The target is a DUF3168 domain-containing protein from Actinomycetes.

Target sequence: MQFAAVRAAIADAARAVTLPAGAAQLTSTGYTPDSVSAPHFFVGEYTVTYDVTFGRGRDEAEFTCRILVGRQDDRAAQLILDAMLSGAGPASLKGAIEAARGAPGQPALGGLADDLHLARVQGYRWYEHAGTQYVGAELIIRVIGDGRT

Starting binder sequence: SDELFEELVDYLNIDLDDPEQNESFLYWLFDMYENGLLSARQIVRWIRREESLAKVIKENPELRRMYEEVKRDAQ

Backbone model:
């Protein structure tokens, strides 16, 4: 699995999230950035489970991603974060990221993976990033792909 | 509740004098309702108090249809 390319592709998929015209739109990175302009999504640390298909040459990666939303107003920020964590709608990260799965039976992430899914959301709390506080959450994304690349 | 409307407009930097931003914001509000994040009563109250939003709804058949549905659910 080409991990750097997979991280970049997940970040690119997240940018399909839409906020109202006039609002600062979501930015994203396939790596942990030094500083952010909220709202921001990034692909952080990951783990790899080798050979999940018992010798059929497939590995699984589990990516810990983060969404950060500005805290200018806690109620509005949490409402926007809840919209982004919802399973559907134009602001849904799950909807945007899982759209990169492609059609049933087709490769995911433009052929970088066999499949992907958003496994869970966790860590809904305040985060400090580069000395600034945000409201945010972690998204756990599982990707299965070729163990020989 | 009216305080949440003003906070949301400020957070999202919505220019209520711009009909295009109002239209985009209305589609987003109705989506929030459909996903259970805002109640029908909240949205109806906000639209009734904000004439700039009511004007955009009046001029857009799809938004009118969506607003009529939300009004029925607010009863």
């Amino acid at each position: 699995m080409q991990f750097a390319a997979v991280r970049a592709a997940i970040a690119d998929a997240a940018r399909a999230v839409t906020l109202p015209a006039g609002a600062a739109q979501l930015t994203s990175t396939g790596y942990t950035p030094d500083s952010v302009s909220a709202p921001h999504f990034f692909v952080g640390e990951y783990t790899v489970t080798y050979d999940v298909t018992f010798g059929r040459g497939r590995d699984e990666a589990e990516f810990t991603c983060r969404i950060l939303v500005g805290r200018q107003d806690d109620r509005a920020a949490q409402l926007i974060l809840d919209a982004m964590l919802s399973g559907a709608g134009p602001a849904s990260l799950k909807g945007a990221i899982e759209a990169a799965r492609g059609a049933p039976g087709q490769p995911a992430l433009g052929g970088l993976a066999d499949d992907l899914h958003l496994a869970r959301v966790q860590g809904y709390r305040w985060y400090e990033h580069a000395g600034t506080q945000y409201v945010g959450a972690e998204l756990i994304i599982r990707v299965i792909g070729d163990g020989r690349t | 509740s009216d305080e949440l409307f003003e906070e949301l407009v400020d957070y999202l930097n919505i220019d209520l004098d711009d009909p295009e931003q109002n239209e985009s914001f209305l589609y987003w509000l109705f989506d929030m309702y459909e996903n259970g994040l805002l109640s029908a009563r909240q949205i109806v109250r906000w639209i009734r108090r904000e004439e700039s939003l009511a004007k955009v709804i009046k001029e857009n058949p799809e938004l009118r249809r969506m607003y009529e549905e939300v009004k029925r659910d607010a009863q």

Every structure and effect described here was computed by a predictive model, not measured.

The first candidate carried L38F, in a loop of the binder, and was predicted to bind far worse than the starting design. L38 had rested against L79 on a target helix, a contact between two aliphatic side chains. With phenylalanine in its place, the model could not position the binder with confidence. The larger, more rigid ring may have fitted poorly in the space that leucine occupied, although no reliable complex was available to show this. The starting design remained the parent.

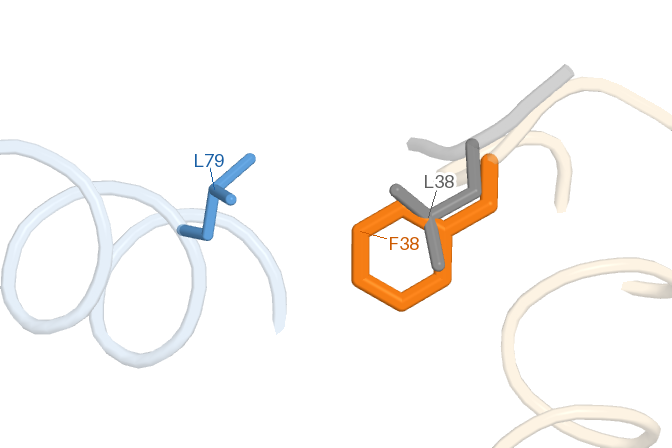
L38F beside target L79, with the old side chain in gray, the new one in orange and target residues in blue. The close-ups each come from a single predicted structure, whose polar contacts are dashed; the description keeps to bonds found in a majority of the models.

E7D, in the binder's first helix, left predicted binding about the same. E7 had mixed surroundings: it formed a salt bridge with target R75 but also lay against target D73, which shared its negative charge. The shorter aspartate lost the bridge and stayed close to D73. Elsewhere, binder E3 lost its own salt bridge to R75, while binder L4 gained contact with target L79. Either the bridges contributed little or the new packing offset their loss. The substitution was not kept.

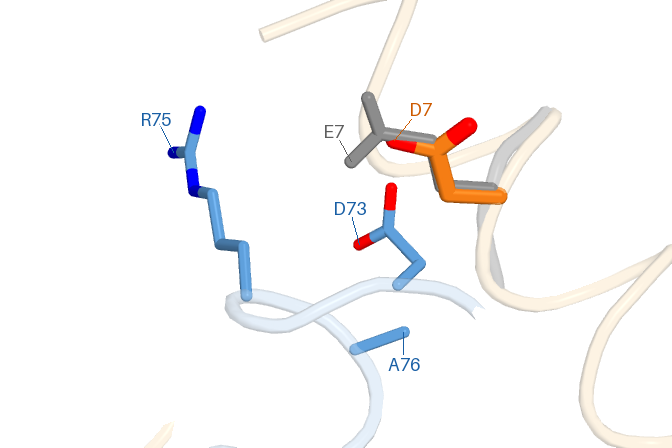
E7D with target residues D73, R75 and A76.

E7Q also made no appreciable difference to the ranking. Glutamine is about the size of glutamate but neutral, so it removed both the attraction to target R75 and the repulsion from target D73. It only grazed target D74, R75 and A76. The two electrostatic effects may have roughly cancelled, and the parent was retained.

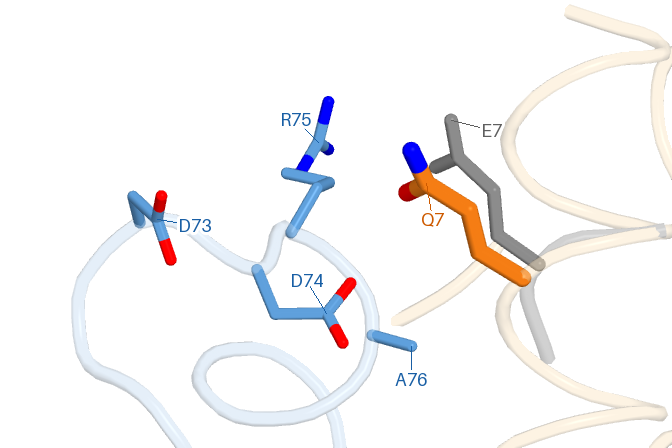
E7Q with target residues D73, D74, R75 and A76.

With D10S, further along the same helix, the modelled interaction was essentially unchanged. Binder D10 had only brushed target Q72, and the smaller serine made no lasting contact with the target. A side chain so marginal to the interface apparently had little to lose, and the substitution was set aside.

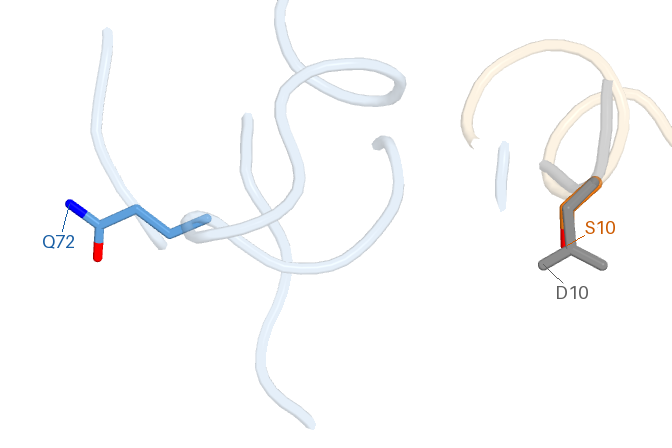
D10S near target Q72.

The next candidate combined N13L, W28H and D31H, and it ranked far lower, with no dependable binding arrangement. In the parent, the binder's loop residue N13 had lain at the edge of target G22. On the second helix, W28 had packed against target P20 and I80, and D31 against target P90. Histidine offers much less nonpolar surface than tryptophan, making W28H a plausible cause, but the effects of the three substitutions could not be separated. None was kept.

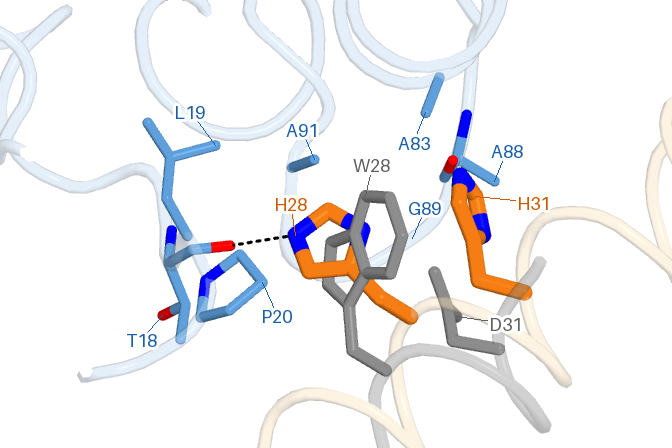
W28H and D31H near target residues including L19, P20, A83 and A91.

E3M, S24D and D31Q together were predicted to weaken binding greatly, and the binder's placement became uncertain. Methionine could not reproduce the salt bridge between binder E3 and target R75. Aspartate put a charge where binder S24 had touched target A21 and hydrogen-bonded to its backbone, and glutamine altered the side chain next to target P90. The parent's contacts did not reveal which change mattered most, and all three were discarded.

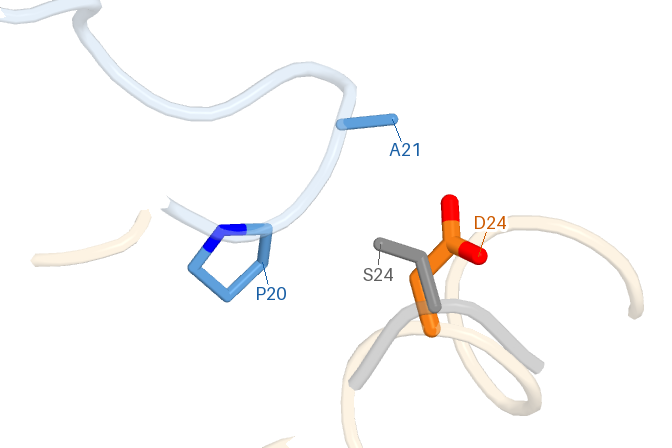
S24D beside target P20 and A21.

A candidate bearing Q21S, F25Y and W28R was a far poorer predicted binder and likewise gave no trustworthy complex. All three positions lay on the second helix, where binder Q21 had contacted target A21 and G22, F25 had contacted target P20, and W28 had spanned target P20 and I80. The substitutions shortened one side chain, added a hydroxyl to another and replaced a broad aromatic ring with a charged group. This nonpolar patch probably suited the more polar set poorly, though no single substitution could be blamed. The parent stood.

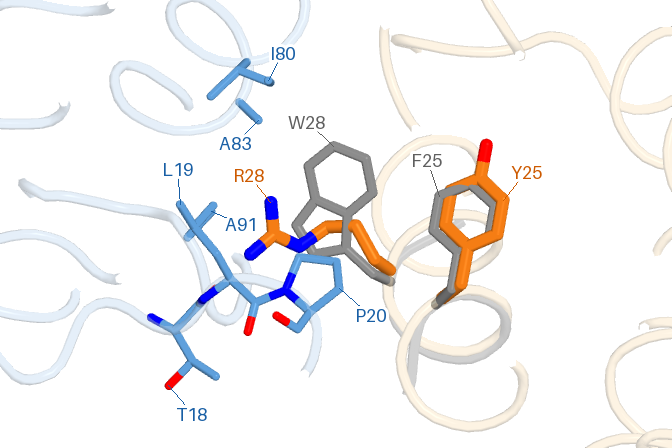
W28R and F25Y, laid onto the parent's pose, near target residues including L19, P20, I80 and A83.

E7A was predicted to strengthen binding. Alanine gave up the salt bridge to target R75 but still packed against target D73, now without a like charge beside it. Elsewhere, binder N35 gained a hydrogen bond to the backbone of target A88. Since neither a shorter acid nor a neutral side chain of similar length had helped at position 7, the benefit may have required a residue that was both small and uncharged, perhaps letting the binder settle differently. This candidate became the parent.

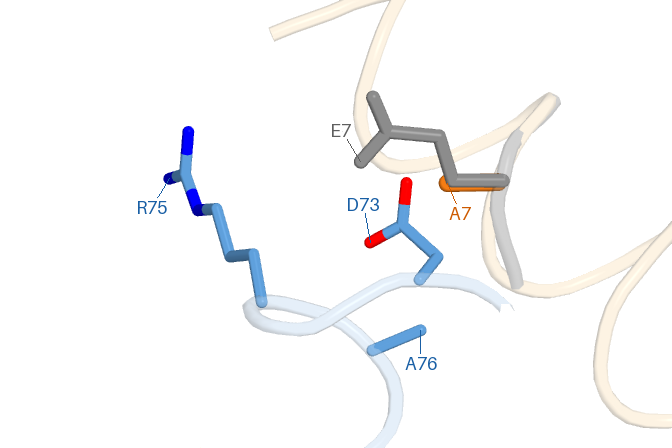
E7A with target residues D73, R75 and A76.

Q21H, added to that parent, ranked higher again. Binder position 21 packed against target A21 both before and after the substitution, and neighbouring binder S24 gained contact with target P20. The flat, less flexible histidine side chain may have sat more snugly against this target loop, although the small change in contacts explained the gain only in part. Q21H was carried forward with E7A.

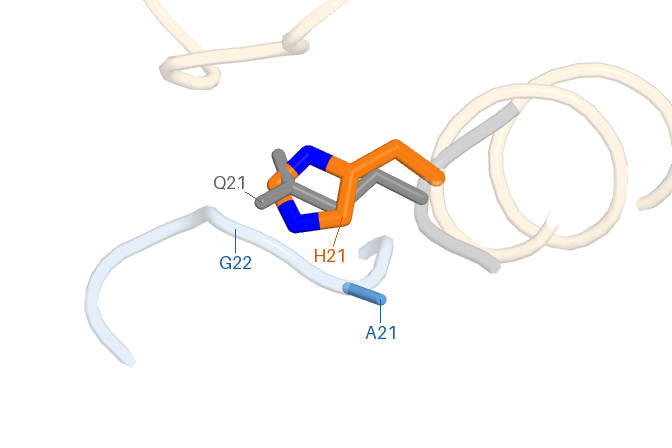
Q21H beside target A21 and G22.

The combination of Y11W, I14V and S24D was predicted to bind worse. Binder Y11, on the first helix, had packed against target G70, Q72, A76, A77 and I80 and formed a hydrogen bond to the G70 backbone. Tryptophan kept Q72 and I80 and reached target P39 and V69, but lost the hydrogen bond and the contacts with G70 and both alanines. Valine at binder position 14 gave up a faint contact with target P20 and A21, whereas D24 preserved the serine's packing and hydrogen bond.

New contacts from binder L8 to target I80 and from binder N13 to target G22 evidently did not compensate. The altered fit at position 11 was the most visible explanation, but it was not tested alone, and the candidate was dropped.

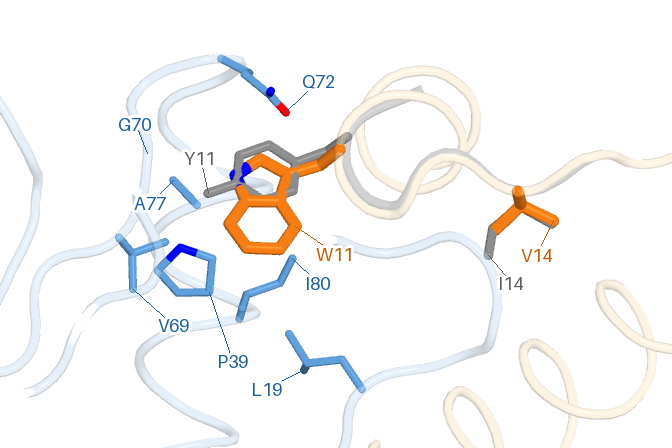
Y11W and I14V with target residues including P39, V69, G70, Q72, A77 and I80.

With N13Q, M32N and L37W, the modelled interaction became far weaker and no reliable pose emerged. In the parent, binder N13 had hydrogen-bonded to the backbone of target G22, M32 had packed on target L79 and A83, and L37 had lain against target D82 and A83. A short polar residue at 32 could have left nonpolar surface uncovered, and tryptophan at 37 could have crowded the target helix. The longer glutamine might also have disturbed the hydrogen bond. These possibilities remained unresolved, and the parent was kept.

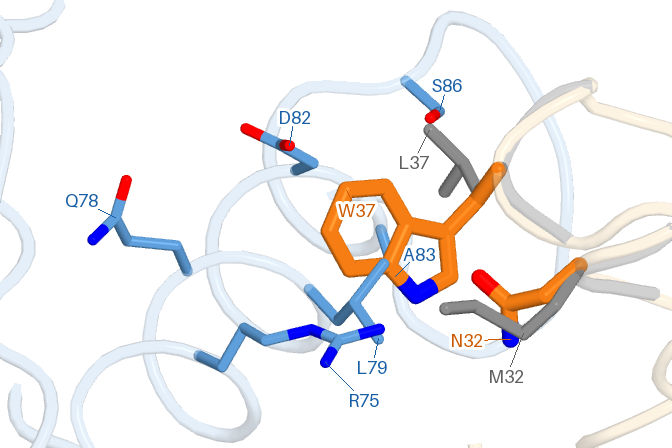
L37W and M32N, laid onto the parent's pose, near target residues including L79, D82, A83 and S86.

R41E, in the binder's third helix, ranked about level with the parent. Neither arginine nor glutamate made a persistent contact with the target, which probably explained why even a reversal of charge had so little effect. It was not carried forward.

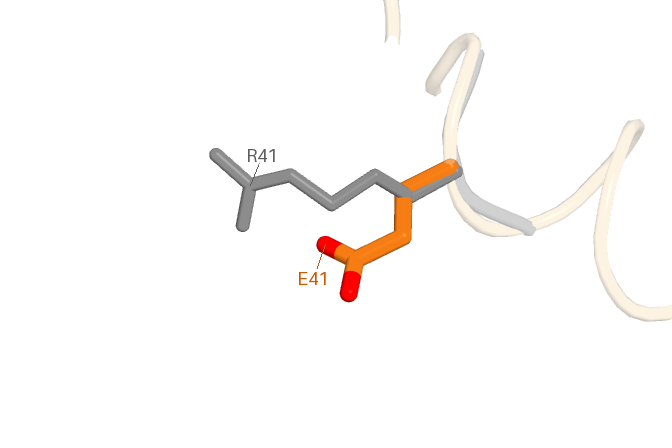
R41E, with no target residue close enough to be drawn.

Y11L was predicted to weaken binding sharply. Leucine retained the packing against target A76, A77 and I80, but did not reach target G70 or Q72 and had no hydroxyl to bond with the G70 backbone. Binder L4 picked up a contact with target A76, without making up the difference. This single substitution suggested that nonpolar packing on the target helix was not enough, and that tyrosine's reach and polar tip mattered as well. Y11 stayed in the parent.

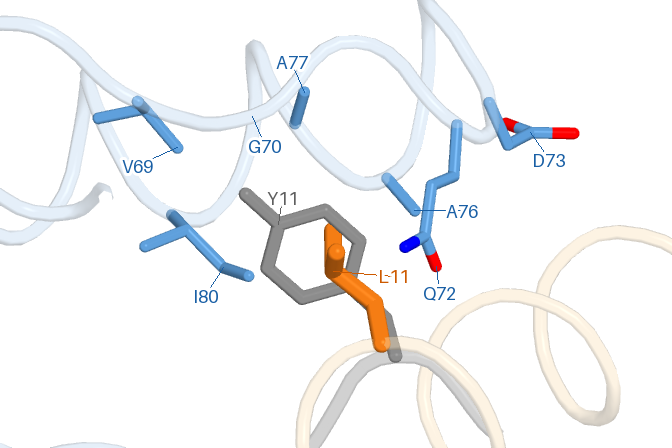
Y11L with target residues including G70, Q72, A76, A77 and I80.

The candidate with binder substitutions L12F, N35Q and D73E was a better predicted binder. At the end of the first helix, F12 kept leucine's contacts with target P20, A23 and I80, along with the backbone-to-backbone hydrogen bond to A23, while offering a larger nonpolar surface. On the second helix, Q35 preserved the hydrogen bond to the backbone of target A88 and added packing against target S86. Binder position 73, in the fifth helix, had no stable target contact as either acid.

Elsewhere, binder W28 gained contact with target L79 as binder M32 lost it, and binder N13 lost its hydrogen bond to target G22. Positions 12 and 35 were the likelier sources of the improvement, but this comparison could not divide the credit. All three substitutions entered the parent.

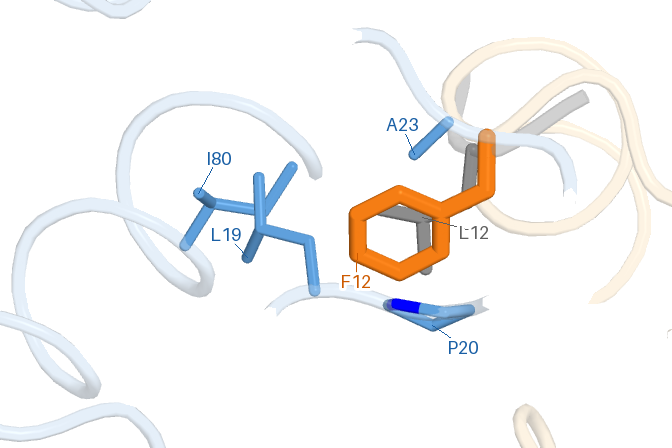
L12F with target residues L19, P20, A23 and I80.

Q35N, which reversed just one of those substitutions, ranked lower. Asparagine still hydrogen-bonded to the backbone of target A88 but no longer packed against target S86. Glutamine's extra methylene group therefore appeared to be useful, allowing the side chain to lie along the target loop while holding the same bond. The comparison supported a contribution from Q35, which was retained, but did not establish what F12 added.

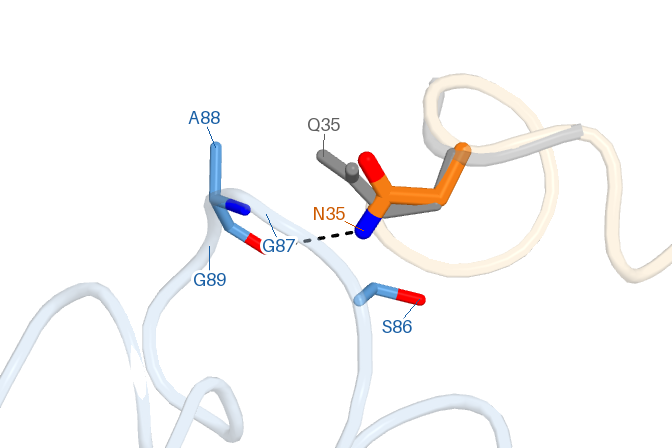
Q35N beside target S86, G87, A88 and G89.

Y11N made the modelled interaction much weaker. In this parent, binder Y11 hydrogen-bonded to target Q72 as well as to the G70 backbone. Asparagine lost both bonds and kept only the packing against target I80. Binder Q35 also exchanged its hydrogen bond to target A88 for simple contact. A short polar residue thus served no better as a substitute than leucine had, suggesting that the site needed a ring to cover the helix together with a polar group held far enough out to reach G70. The parent was unchanged.

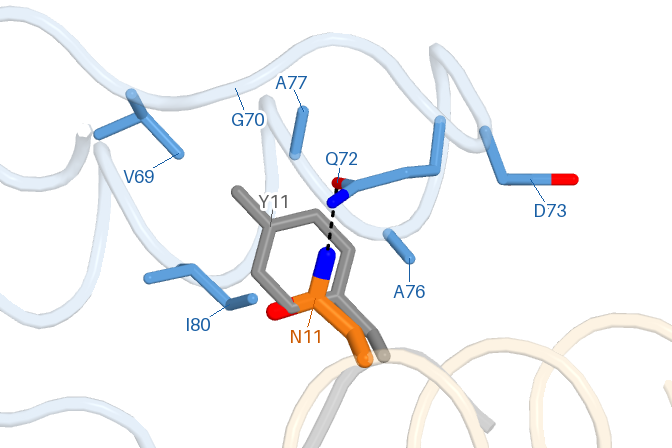
Y11N with target residues including G70, Q72, A76, A77 and I80.

Q35L was predicted to bind worse than the parent. Leucine touched target A88 but could not hydrogen-bond to its backbone, and the contact with target S86 disappeared. Binder Y11 meanwhile gained packing on target V69 and lost its hydrogen bond to target Q72. Taken with the asparagine result, this implied that position 35 benefited from both glutamine's length and its amide, so glutamine stayed.

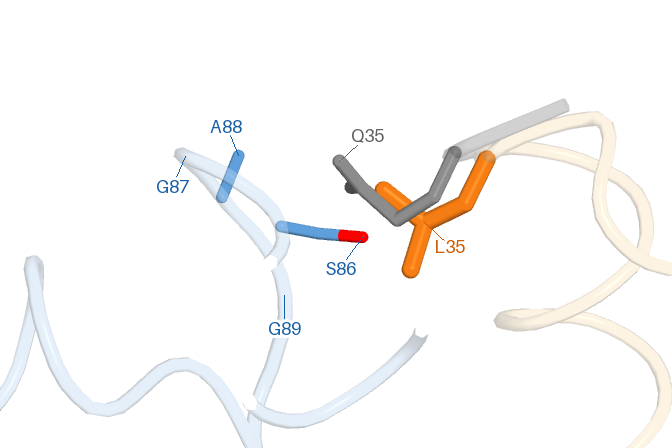
Q35L beside target S86, G87, A88 and G89.

I14S, M32L and L37F together ranked far below the parent, and the model found no convincing placement for the binder. Binder I14 had made only slight contact with target P20, while M32 and L37 had both packed on target A83, with L37 also touching target D82. Branched leucine and bulky phenylalanine may have fitted poorly around A83, or serine may have unsettled the binder's own loop. The cause could not be isolated, and none of the substitutions was kept.

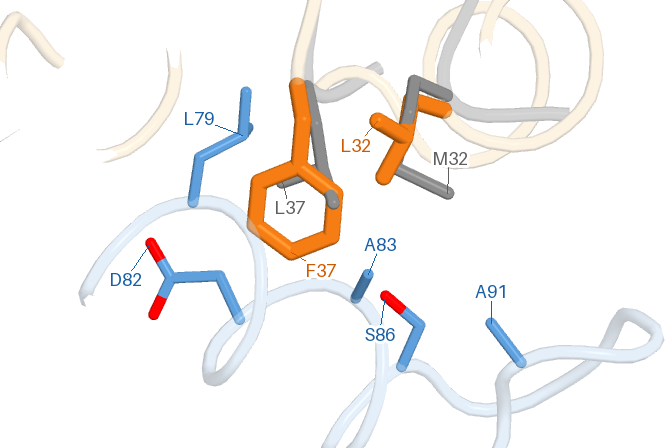
L37F and M32L, laid onto the parent's pose, near target residues including L79, D82, A83 and S86.

The best design overall carried the binder substitutions E7A, L12F, Q21H, N35Q and D73E. It ranked far higher than the starting design, and its interface was predicted with confidence.

Final binder sequence: SDELFEALVDYFNIDLDDPEHNESFLYWLFDMYEQGLLSARQIVRWIRREESLAKVIKENPELRRMYEEVKREAQ

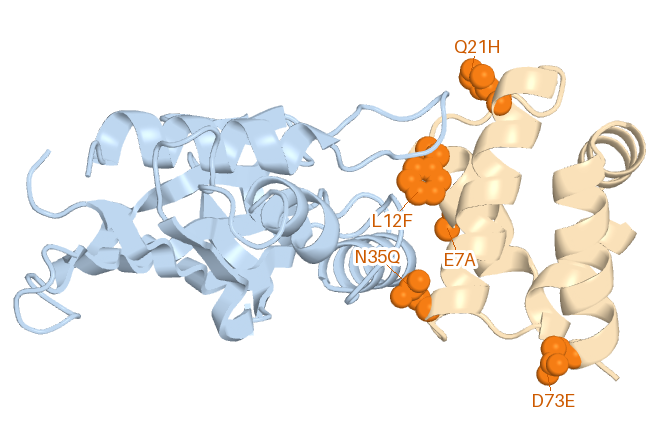
The final complex, with the target in pale blue, the binder in pale orange and side chains that differ from the start as orange spheres.

The predictions favored a binder whose first two helices and adjoining loop covered the target's nonpolar surface at P20, A76, L79, I80 and A83, with hydrogen bonds to nearby loop backbones. The clearest preference was for tyrosine at binder position 11, packing on the target helix while bonding to target G70 and Q72. Glutamine was favored at 35, where it reached both target S86 and the A88 backbone. Position 7 did best with small, uncharged alanine beside target D73, and position 21 with histidine against target A21.

Binder L8, F12, F25, W28, M32, L37 and L38 supplied much of the remaining nonpolar packing, and S24 bonded to the backbone of target A21. Of these, only L38 was changed alone, so the case for the others rested on their contacts and on combined substitutions. The predictions argued against shortening Y11, removing the length or amide of Q35, and placing phenylalanine at 38. More tentatively, they disfavored polar replacements at 28 and 32 and aromatic ones at 37. Substitutions at binder positions 10 and 41, which had little or no contact with the target, offered no predicted gain.